The target was SAE02_22440, a UPF0235 family protein from Alphaproteobacteria; the sequence shown may be one domain of it. Its binding site spanned several strands, their neighbouring loops and a short helical segment.

Target sequence: MPFKPVADGVRIAVRLTPKASRNAIAGIASSGQGETVLKVMVTAVPEAGKANEALIKLLAKEWGIAKSSISLVAGATDRNKIVHVAGDAADLMARLSHGGVIRTDT

Starting antibody Fv, numbered sequentially along each chain: VH: QVQLLESGAELARPGASVKLSCKASGYTFTNFWMQWVRQRPGQGLEWIGAINPGSGTTRYSQKFKGKATLTADTSSSTASMQLSSLASEDSAVYYCARGSPPDSYWGQGTSVTVSS VL: DIQMTQSPSSLSASLGGKVTITCKANQDIDNTLAWYQHKPGKGPRLLIYYASQLASGISSRFSGSGSGRDYSFSISNLEPEDAATYYCLQSEQFPLTFGGGTKLEIK

Structures and outcomes were computed rather than measured, so every effect on binding is a prediction. Each variant was built from and compared with the best design so far, the parent. Residues labelled heavy-chain or light-chain belong to the antibody, and unlabelled ones to the target.

## Variant 1

Light-chain Y49K replaced a framework tyrosine that lay against Val73. Predicted binding was sharply reduced, and no reliable pose emerged. A charged, flexible lysine was probably a poor substitute for a ring beside this hydrophobic side chain.

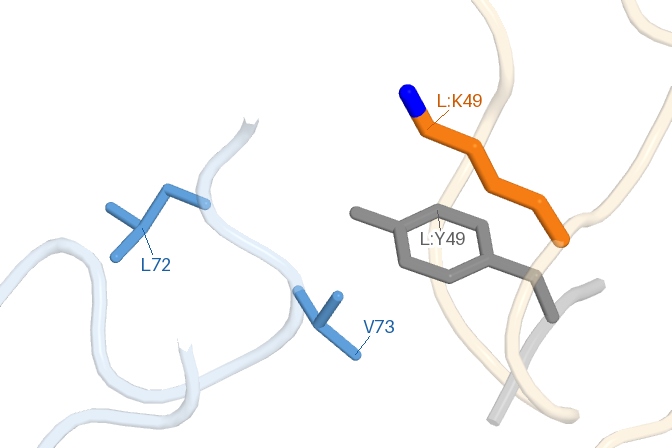
Light-chain Y49K is shown near Leu72 and Val73, with the old side chain gray, the new one orange and target residues blue. Only one of the repeated predictions is pictured each time, with dashes for its possible hydrogen bonds; some don't hold up in repeat predictions, and the text doesn't count them.

## Variant 2

Heavy-chain N31F changed a CDR-H1 asparagine that only grazed Ala66, Ser69, Ala86 and Gly87. The variant scored far below the parent and could not be placed with confidence. The sparse original contacts did not explain this, although the ring may have lacked room.

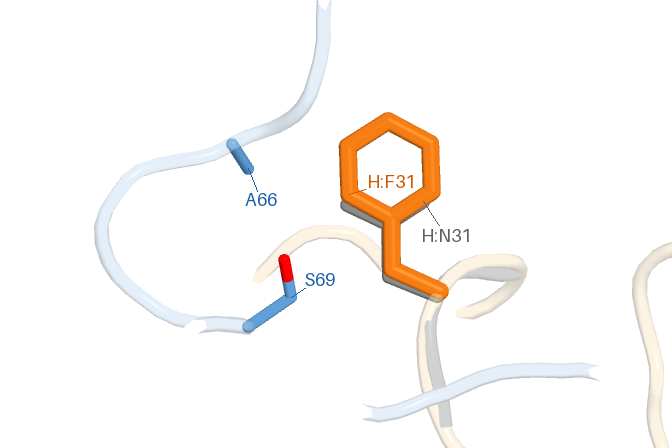
Heavy-chain N31F is shown near Ala66 and Ser69.

## Variant 3

Light-chain F94W enlarged a CDR-L3 ring that rested on Ala7. Predicted binding improved, and the swap was kept. Tryptophan contacted both Ala7 and Asp8 and hydrogen-bonded to the Ala7 backbone. The gain probably came from its broader ring and its NH donor, which phenylalanine lacks.

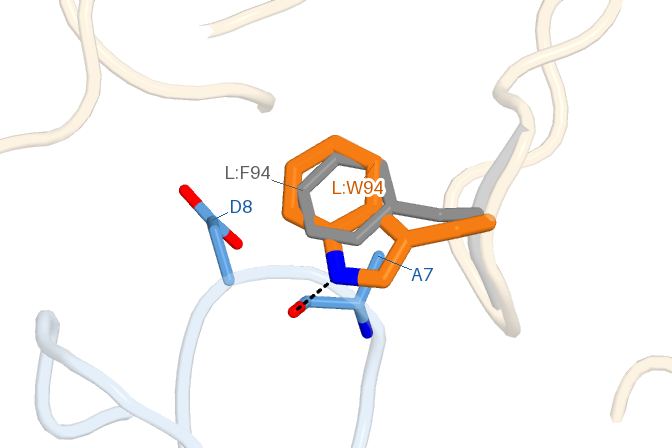
Light-chain F94W is shown with Ala7 and Asp8.

## Variant 4

Light-chain Y50R/S91R replaced a CDR-L2 tyrosine covering Arg11, Val73, Ala74 and Ile82, and a CDR-L3 serine whose backbone bonded to that of Ala7. This was a much poorer predicted binder, with no dependable pose. Lost aromatic packing and positive charge near Arg11 were plausible causes, but neither swap was tested alone.

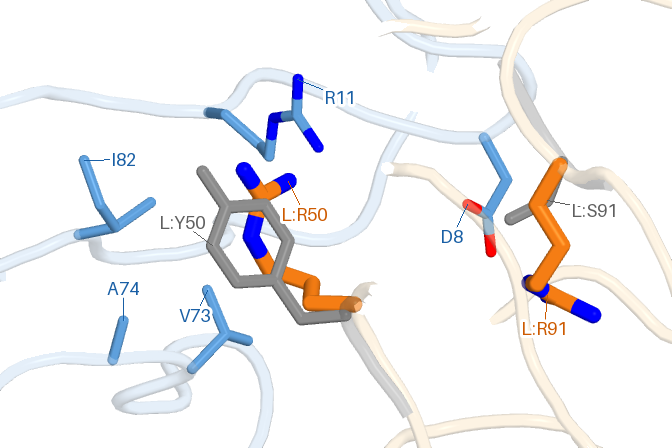
Light-chain Y50R/S91R is laid onto the parent's pose beside Asp8, Arg11, Val73, Ala74 and Ile82.

## Variant 5

Heavy-chain S100N/light-chain Y49I altered a CDR-H3 serine hydrogen-bonded to Asp8 and the tyrosine against Val73. The pair was predicted to impair binding severely, and the pose was uncertain. Either disturbed hydrogen bonding or loss of the ring could have been responsible.

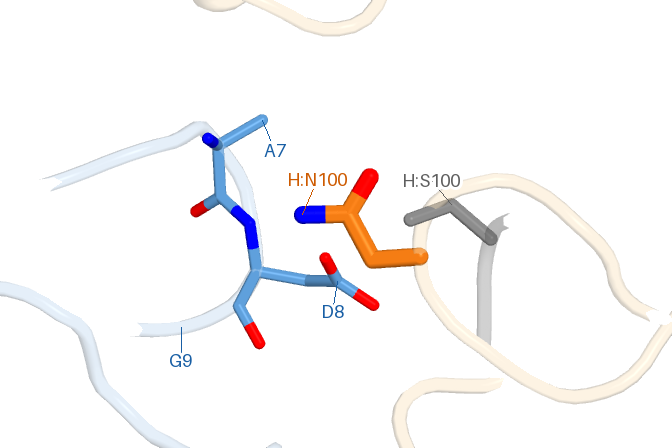
Heavy-chain S100N is laid onto the parent's pose near Ala7, Asp8 and Gly9.

## Variant 6

Heavy-chain N52Y/light-chain T32V changed a CDR-H2 asparagine that skimmed Gly87 and Asp88, and a CDR-L1 threonine hydrogen-bonded to Arg11. The variant scored above the parent and replaced it.

The tyrosine settled against Gly87 and Asp88, and the valine against Val6. CDR-H3 contacts also shifted: heavy-chain Pro101 gained Val73, His84 and a backbone hydrogen bond to Ser71, while heavy-chain Ser100 lost its bonds to Asp8 and heavy-chain Pro102 left Val73. Added packing apparently outweighed the lost hydrogen bonds, though each swap's share was unknown.

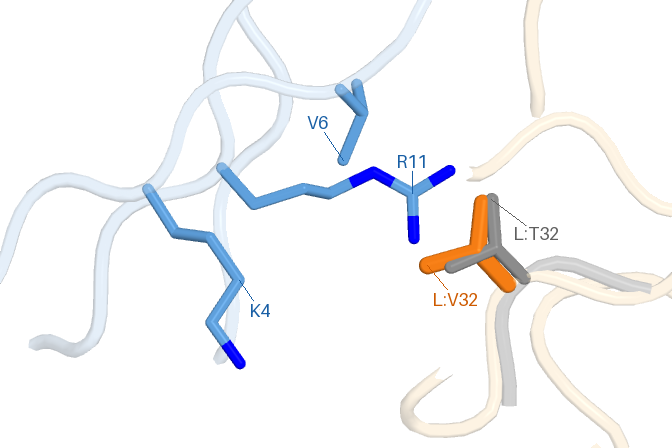
Light-chain T32V is shown with Lys4, Val6 and Arg11.

## Variant 7

Heavy-chain S55N replaced a CDR-H2 serine in marginal contact with Asp88. Predicted binding was essentially unchanged, so the parent stayed. The asparagine and heavy-chain Thr57 both hydrogen-bonded to Asp88, while light-chain Gln53 lost Ala74. The new bonds may have done little more than replace bonds to water.

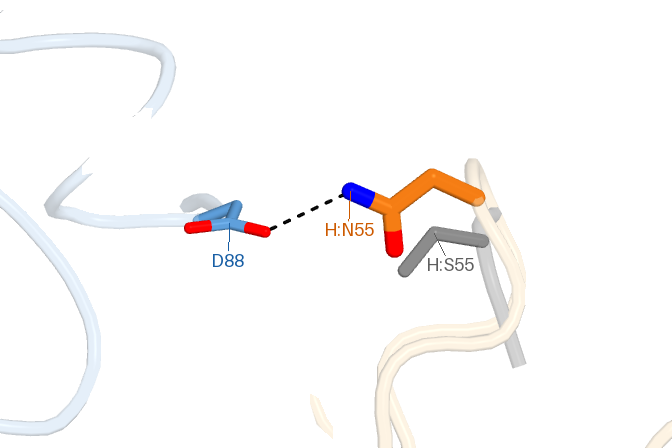
Heavy-chain S55N is shown beside Asp88.

## Variant 8

Heavy-chain W33H/light-chain W94V shrank two tryptophans. The first, in CDR-H1, lay on Asp8 and bonded to the Gly87 backbone; the second contacted Ala7 and Asp8 and bonded to the Ala7 backbone. Predicted binding was greatly reduced. Histidine kept only Asp8 and valine only Ala7, with both hydrogen bonds gone. Together, the smaller side chains probably covered this loop too thinly.

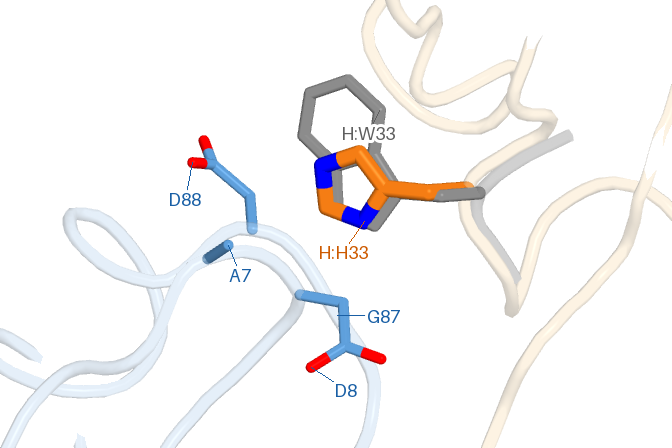
Heavy-chain W33H is shown with Ala7, Asp8, Gly87 and Asp88.

## Variant 9

Heavy-chain F32H changed a CDR-H1 phenylalanine resting on Ser69 and Ala86. The variant scored well below the parent. Histidine contacted and hydrogen-bonded to Ser68 instead, and heavy-chain Pro101 lost Val73 and His84. The new polar bond apparently could not make up for the lost packing.

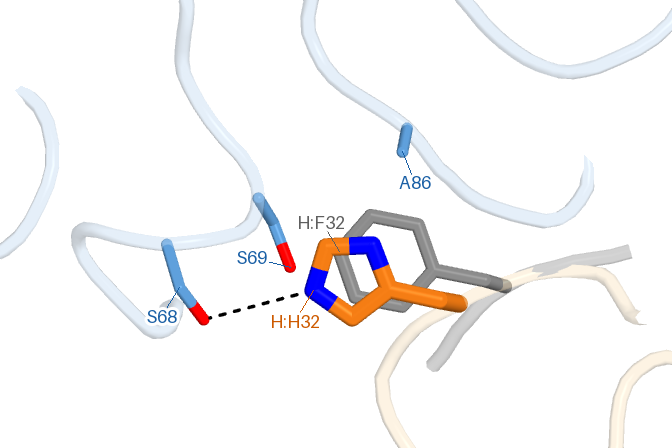
Heavy-chain F32H is shown with Ser68, Ser69 and Ala86.

## Variant 10

Heavy-chain P102L/light-chain S91T replaced a CDR-H3 proline that brushed Ser71 and Leu72, and the serine backbone-bonded to Ala7. The result was a far poorer predicted binder. Leucine reached Ser71 and Val73 and threonine kept the Ala7 bond, but heavy-chain Pro101 lost its bond to Ser71. Removing proline may have loosened the loop, or the branched threonine may have fitted badly.

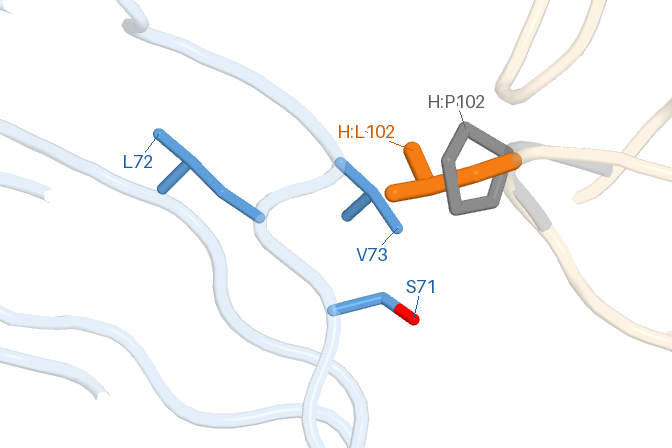
Heavy-chain P102L is shown with Ser71, Leu72 and Val73.

## Variant 11

Heavy-chain T57K/G99L changed a CDR-H2 threonine and a CDR-H3 glycine that lightly touched Asp88 and Asp8, respectively. The pair was predicted to improve binding and was carried forward. Lysine lay against Asp88 and formed a salt bridge, leucine remained peripheral, and heavy-chain Pro101 lost its Ser71 bond. Charge pairing was a plausible cause, but leucine could also have steadied CDR-H3.

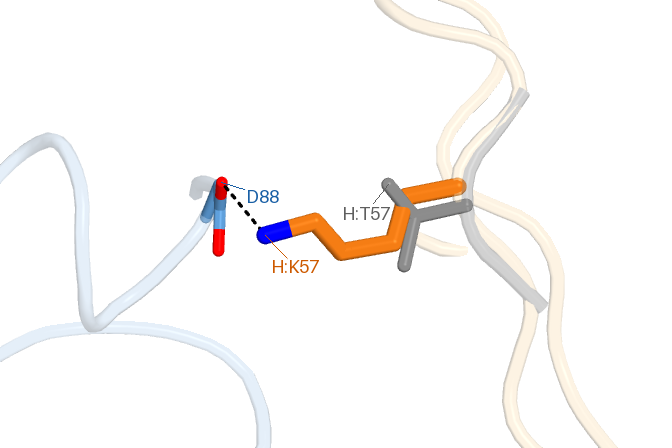
Heavy-chain T57K is shown beside Asp88.

## Variant 12

Heavy-chain W33F/light-chain S91K replaced the tryptophan bridging Asp8 and Gly87 and the serine bonded to Ala7. The variant scored about level with the parent and was not kept. Phenylalanine contacted Asp8 and Gly87 without the hydrogen bond, while lysine retained the backbone bond and added a salt bridge to Asp8. Light-chain Asp30 lost its Lys4 salt bridge and light-chain Tyr50 lost Arg11, so gains and losses may have cancelled.

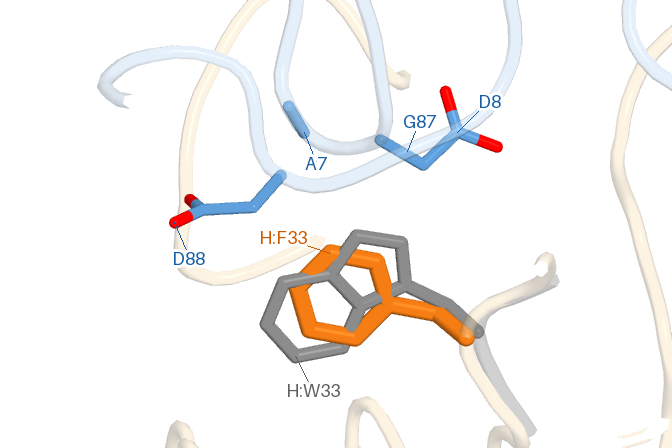
Heavy-chain W33F is shown with Ala7, Asp8, Gly87 and Asp88.

## Variant 13

Heavy-chain K57G/light-chain E92W removed the lysine paired with Asp88 and a CDR-L3 glutamate backbone-bonded to Ala7. Predicted binding hardly changed, and the parent was retained. Glycine made no lasting contact, whereas tryptophan kept the Ala7 bond and reached Val6. Either this packing offset the lost salt bridge, or the bridge had contributed little.

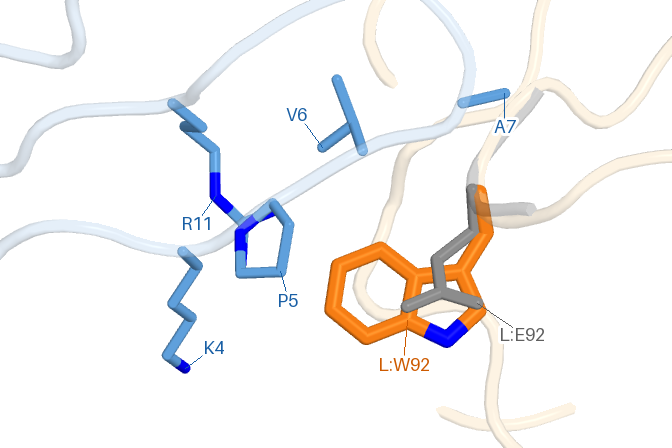
Light-chain E92W is shown with Lys4, Pro5, Val6, Ala7 and Arg11.

## Variant 14

Heavy-chain W33Y/light-chain W94F exchanged the tryptophans bonded to the Gly87 and Ala7 backbones. The variant was a comparable predicted binder and was set aside. Tyrosine covered Asp8, Gly87 and Asp88 and hydrogen-bonded to Asp88, and heavy-chain Ser100 regained a bond to Asp8. These contacts may have compensated for phenylalanine touching Ala7 without bonding to it.

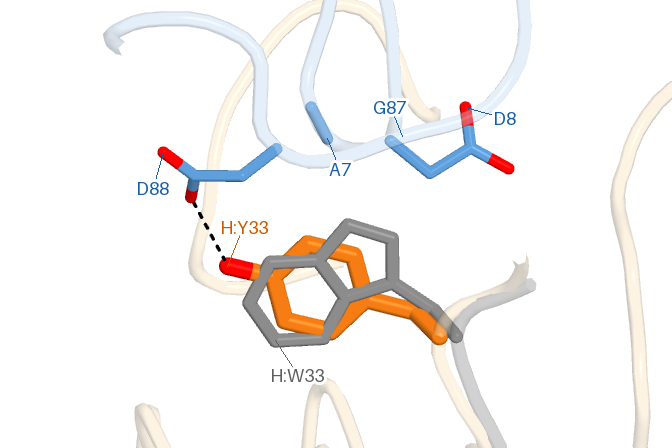
Heavy-chain W33Y is shown with Ala7, Asp8, Gly87 and Asp88.

## Variant 15

Light-chain E92V replaced only the glutamate whose backbone bonded to Ala7. The swap left predicted binding much as it was and was not adopted. Valine preserved the bond, suggesting that the charge was dispensable.

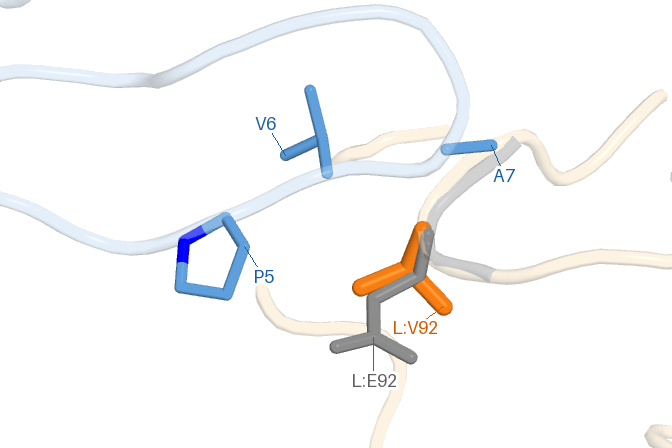
Light-chain E92V is shown with Pro5, Val6 and Ala7.

## Variant 16

Light-chain E92D shortened the same Ala7-bonded glutamate. The variant scored on a par with the parent, which stayed. The bond again persisted, consistent with a position that worked mainly through its backbone.

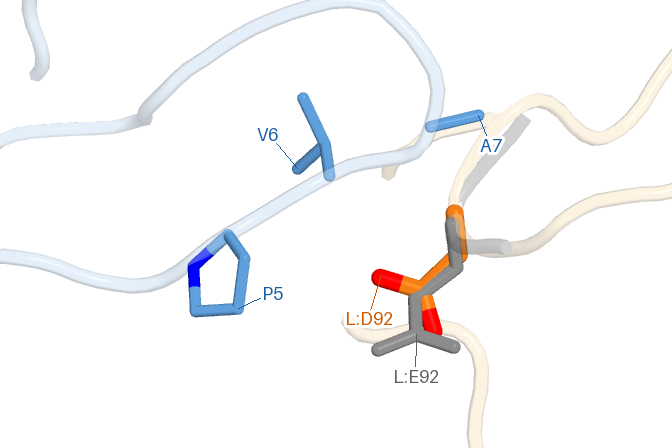
Light-chain E92D is shown with Pro5, Val6 and Ala7.

## Variant 17

Light-chain D30G/Y49H replaced a CDR-L1 aspartate salt-bridged to Lys4 and the tyrosine against Val73. Predicted binding was about the same, and neither swap was kept. Glycine only grazed Lys4, histidine maintained the Val73 contact, and heavy-chain Pro101 recovered its Ser71 bond as light-chain Tyr50 lost Arg11. Unlike the lysine and isoleucine tried earlier, histidine retained a flat ring, which may explain why it was tolerated.

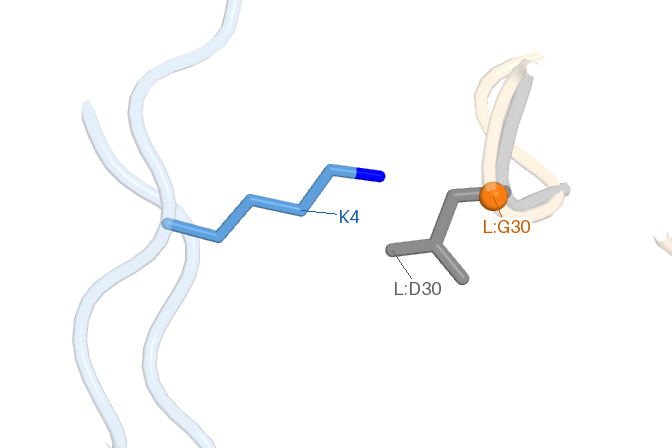
Light-chain D30G is shown beside Lys4.

## Overall design and target preferences

Variant 11 was the best design, carrying heavy-chain N52Y/T57K/G99L and light-chain T32V/F94W. It scored far above the starting antibody, and its interface was modelled with confidence.

Final sequence: VH: QVQLLESGAELARPGASVKLSCKASGYTFTNFWMQWVRQRPGQGLEWIGAIYPGSGKTRYSQKFKGKATLTADTSSSTASMQLSSLASEDSAVYYCARLSPPDSYWGQGTSVTVSS VL: DIQMTQSPSSLSASLGGKVTITCKANQDIDNVLAWYQHKPGKGPRLLIYYASQLASGISSRFSGSGSGRDYSFSISNLEPEDAATYYCLQSEQWPLTFGGGTKLEIK

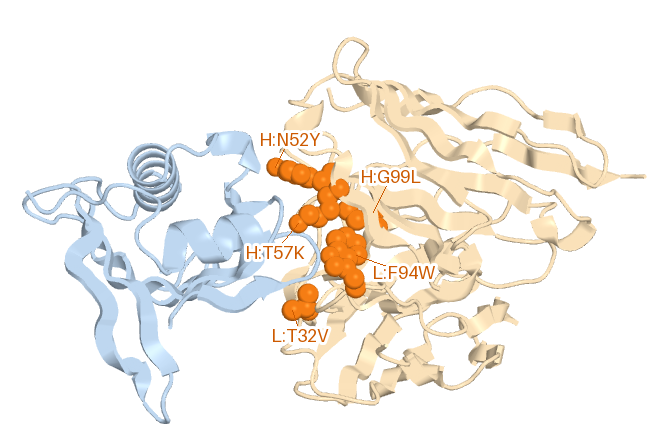
The final complex is shown with the target pale blue, the antibody pale orange and the side chains changed from the start as orange spheres.

The predictions favored aromatic cover across the site: light-chain Trp94 on Ala7, light-chain Tyr49 and Tyr50 around Val73, and heavy-chain Phe32 on Ser69 and Ala86. A large ring at heavy-chain 33 suited Asp8 and Gly87, with phenylalanine or tyrosine tolerated in paired swaps. Heavy-chain Tyr52 on Gly87 and Asp88 was favored together with light-chain Val32 near Val6, as was heavy-chain Lys57 at Asp88 together with heavy-chain Leu99. Heavy-chain Pro101 and Pro102 covered Val73, His84 and Ser71. Light-chain 91 and 92 held Ala7 through their backbones, and the latter accepted varied side chains.

The predictions disfavored lysine at light-chain 49, phenylalanine at heavy-chain 31 and histidine at heavy-chain 32. They also went against shrinking both tryptophans to histidine and valine, arginines at both light-chain 50 and 91, and the pairs heavy-chain S100N/light-chain Y49I and heavy-chain P102L/light-chain S91T. Extra polar contacts did not reliably help, particularly when packing was lost.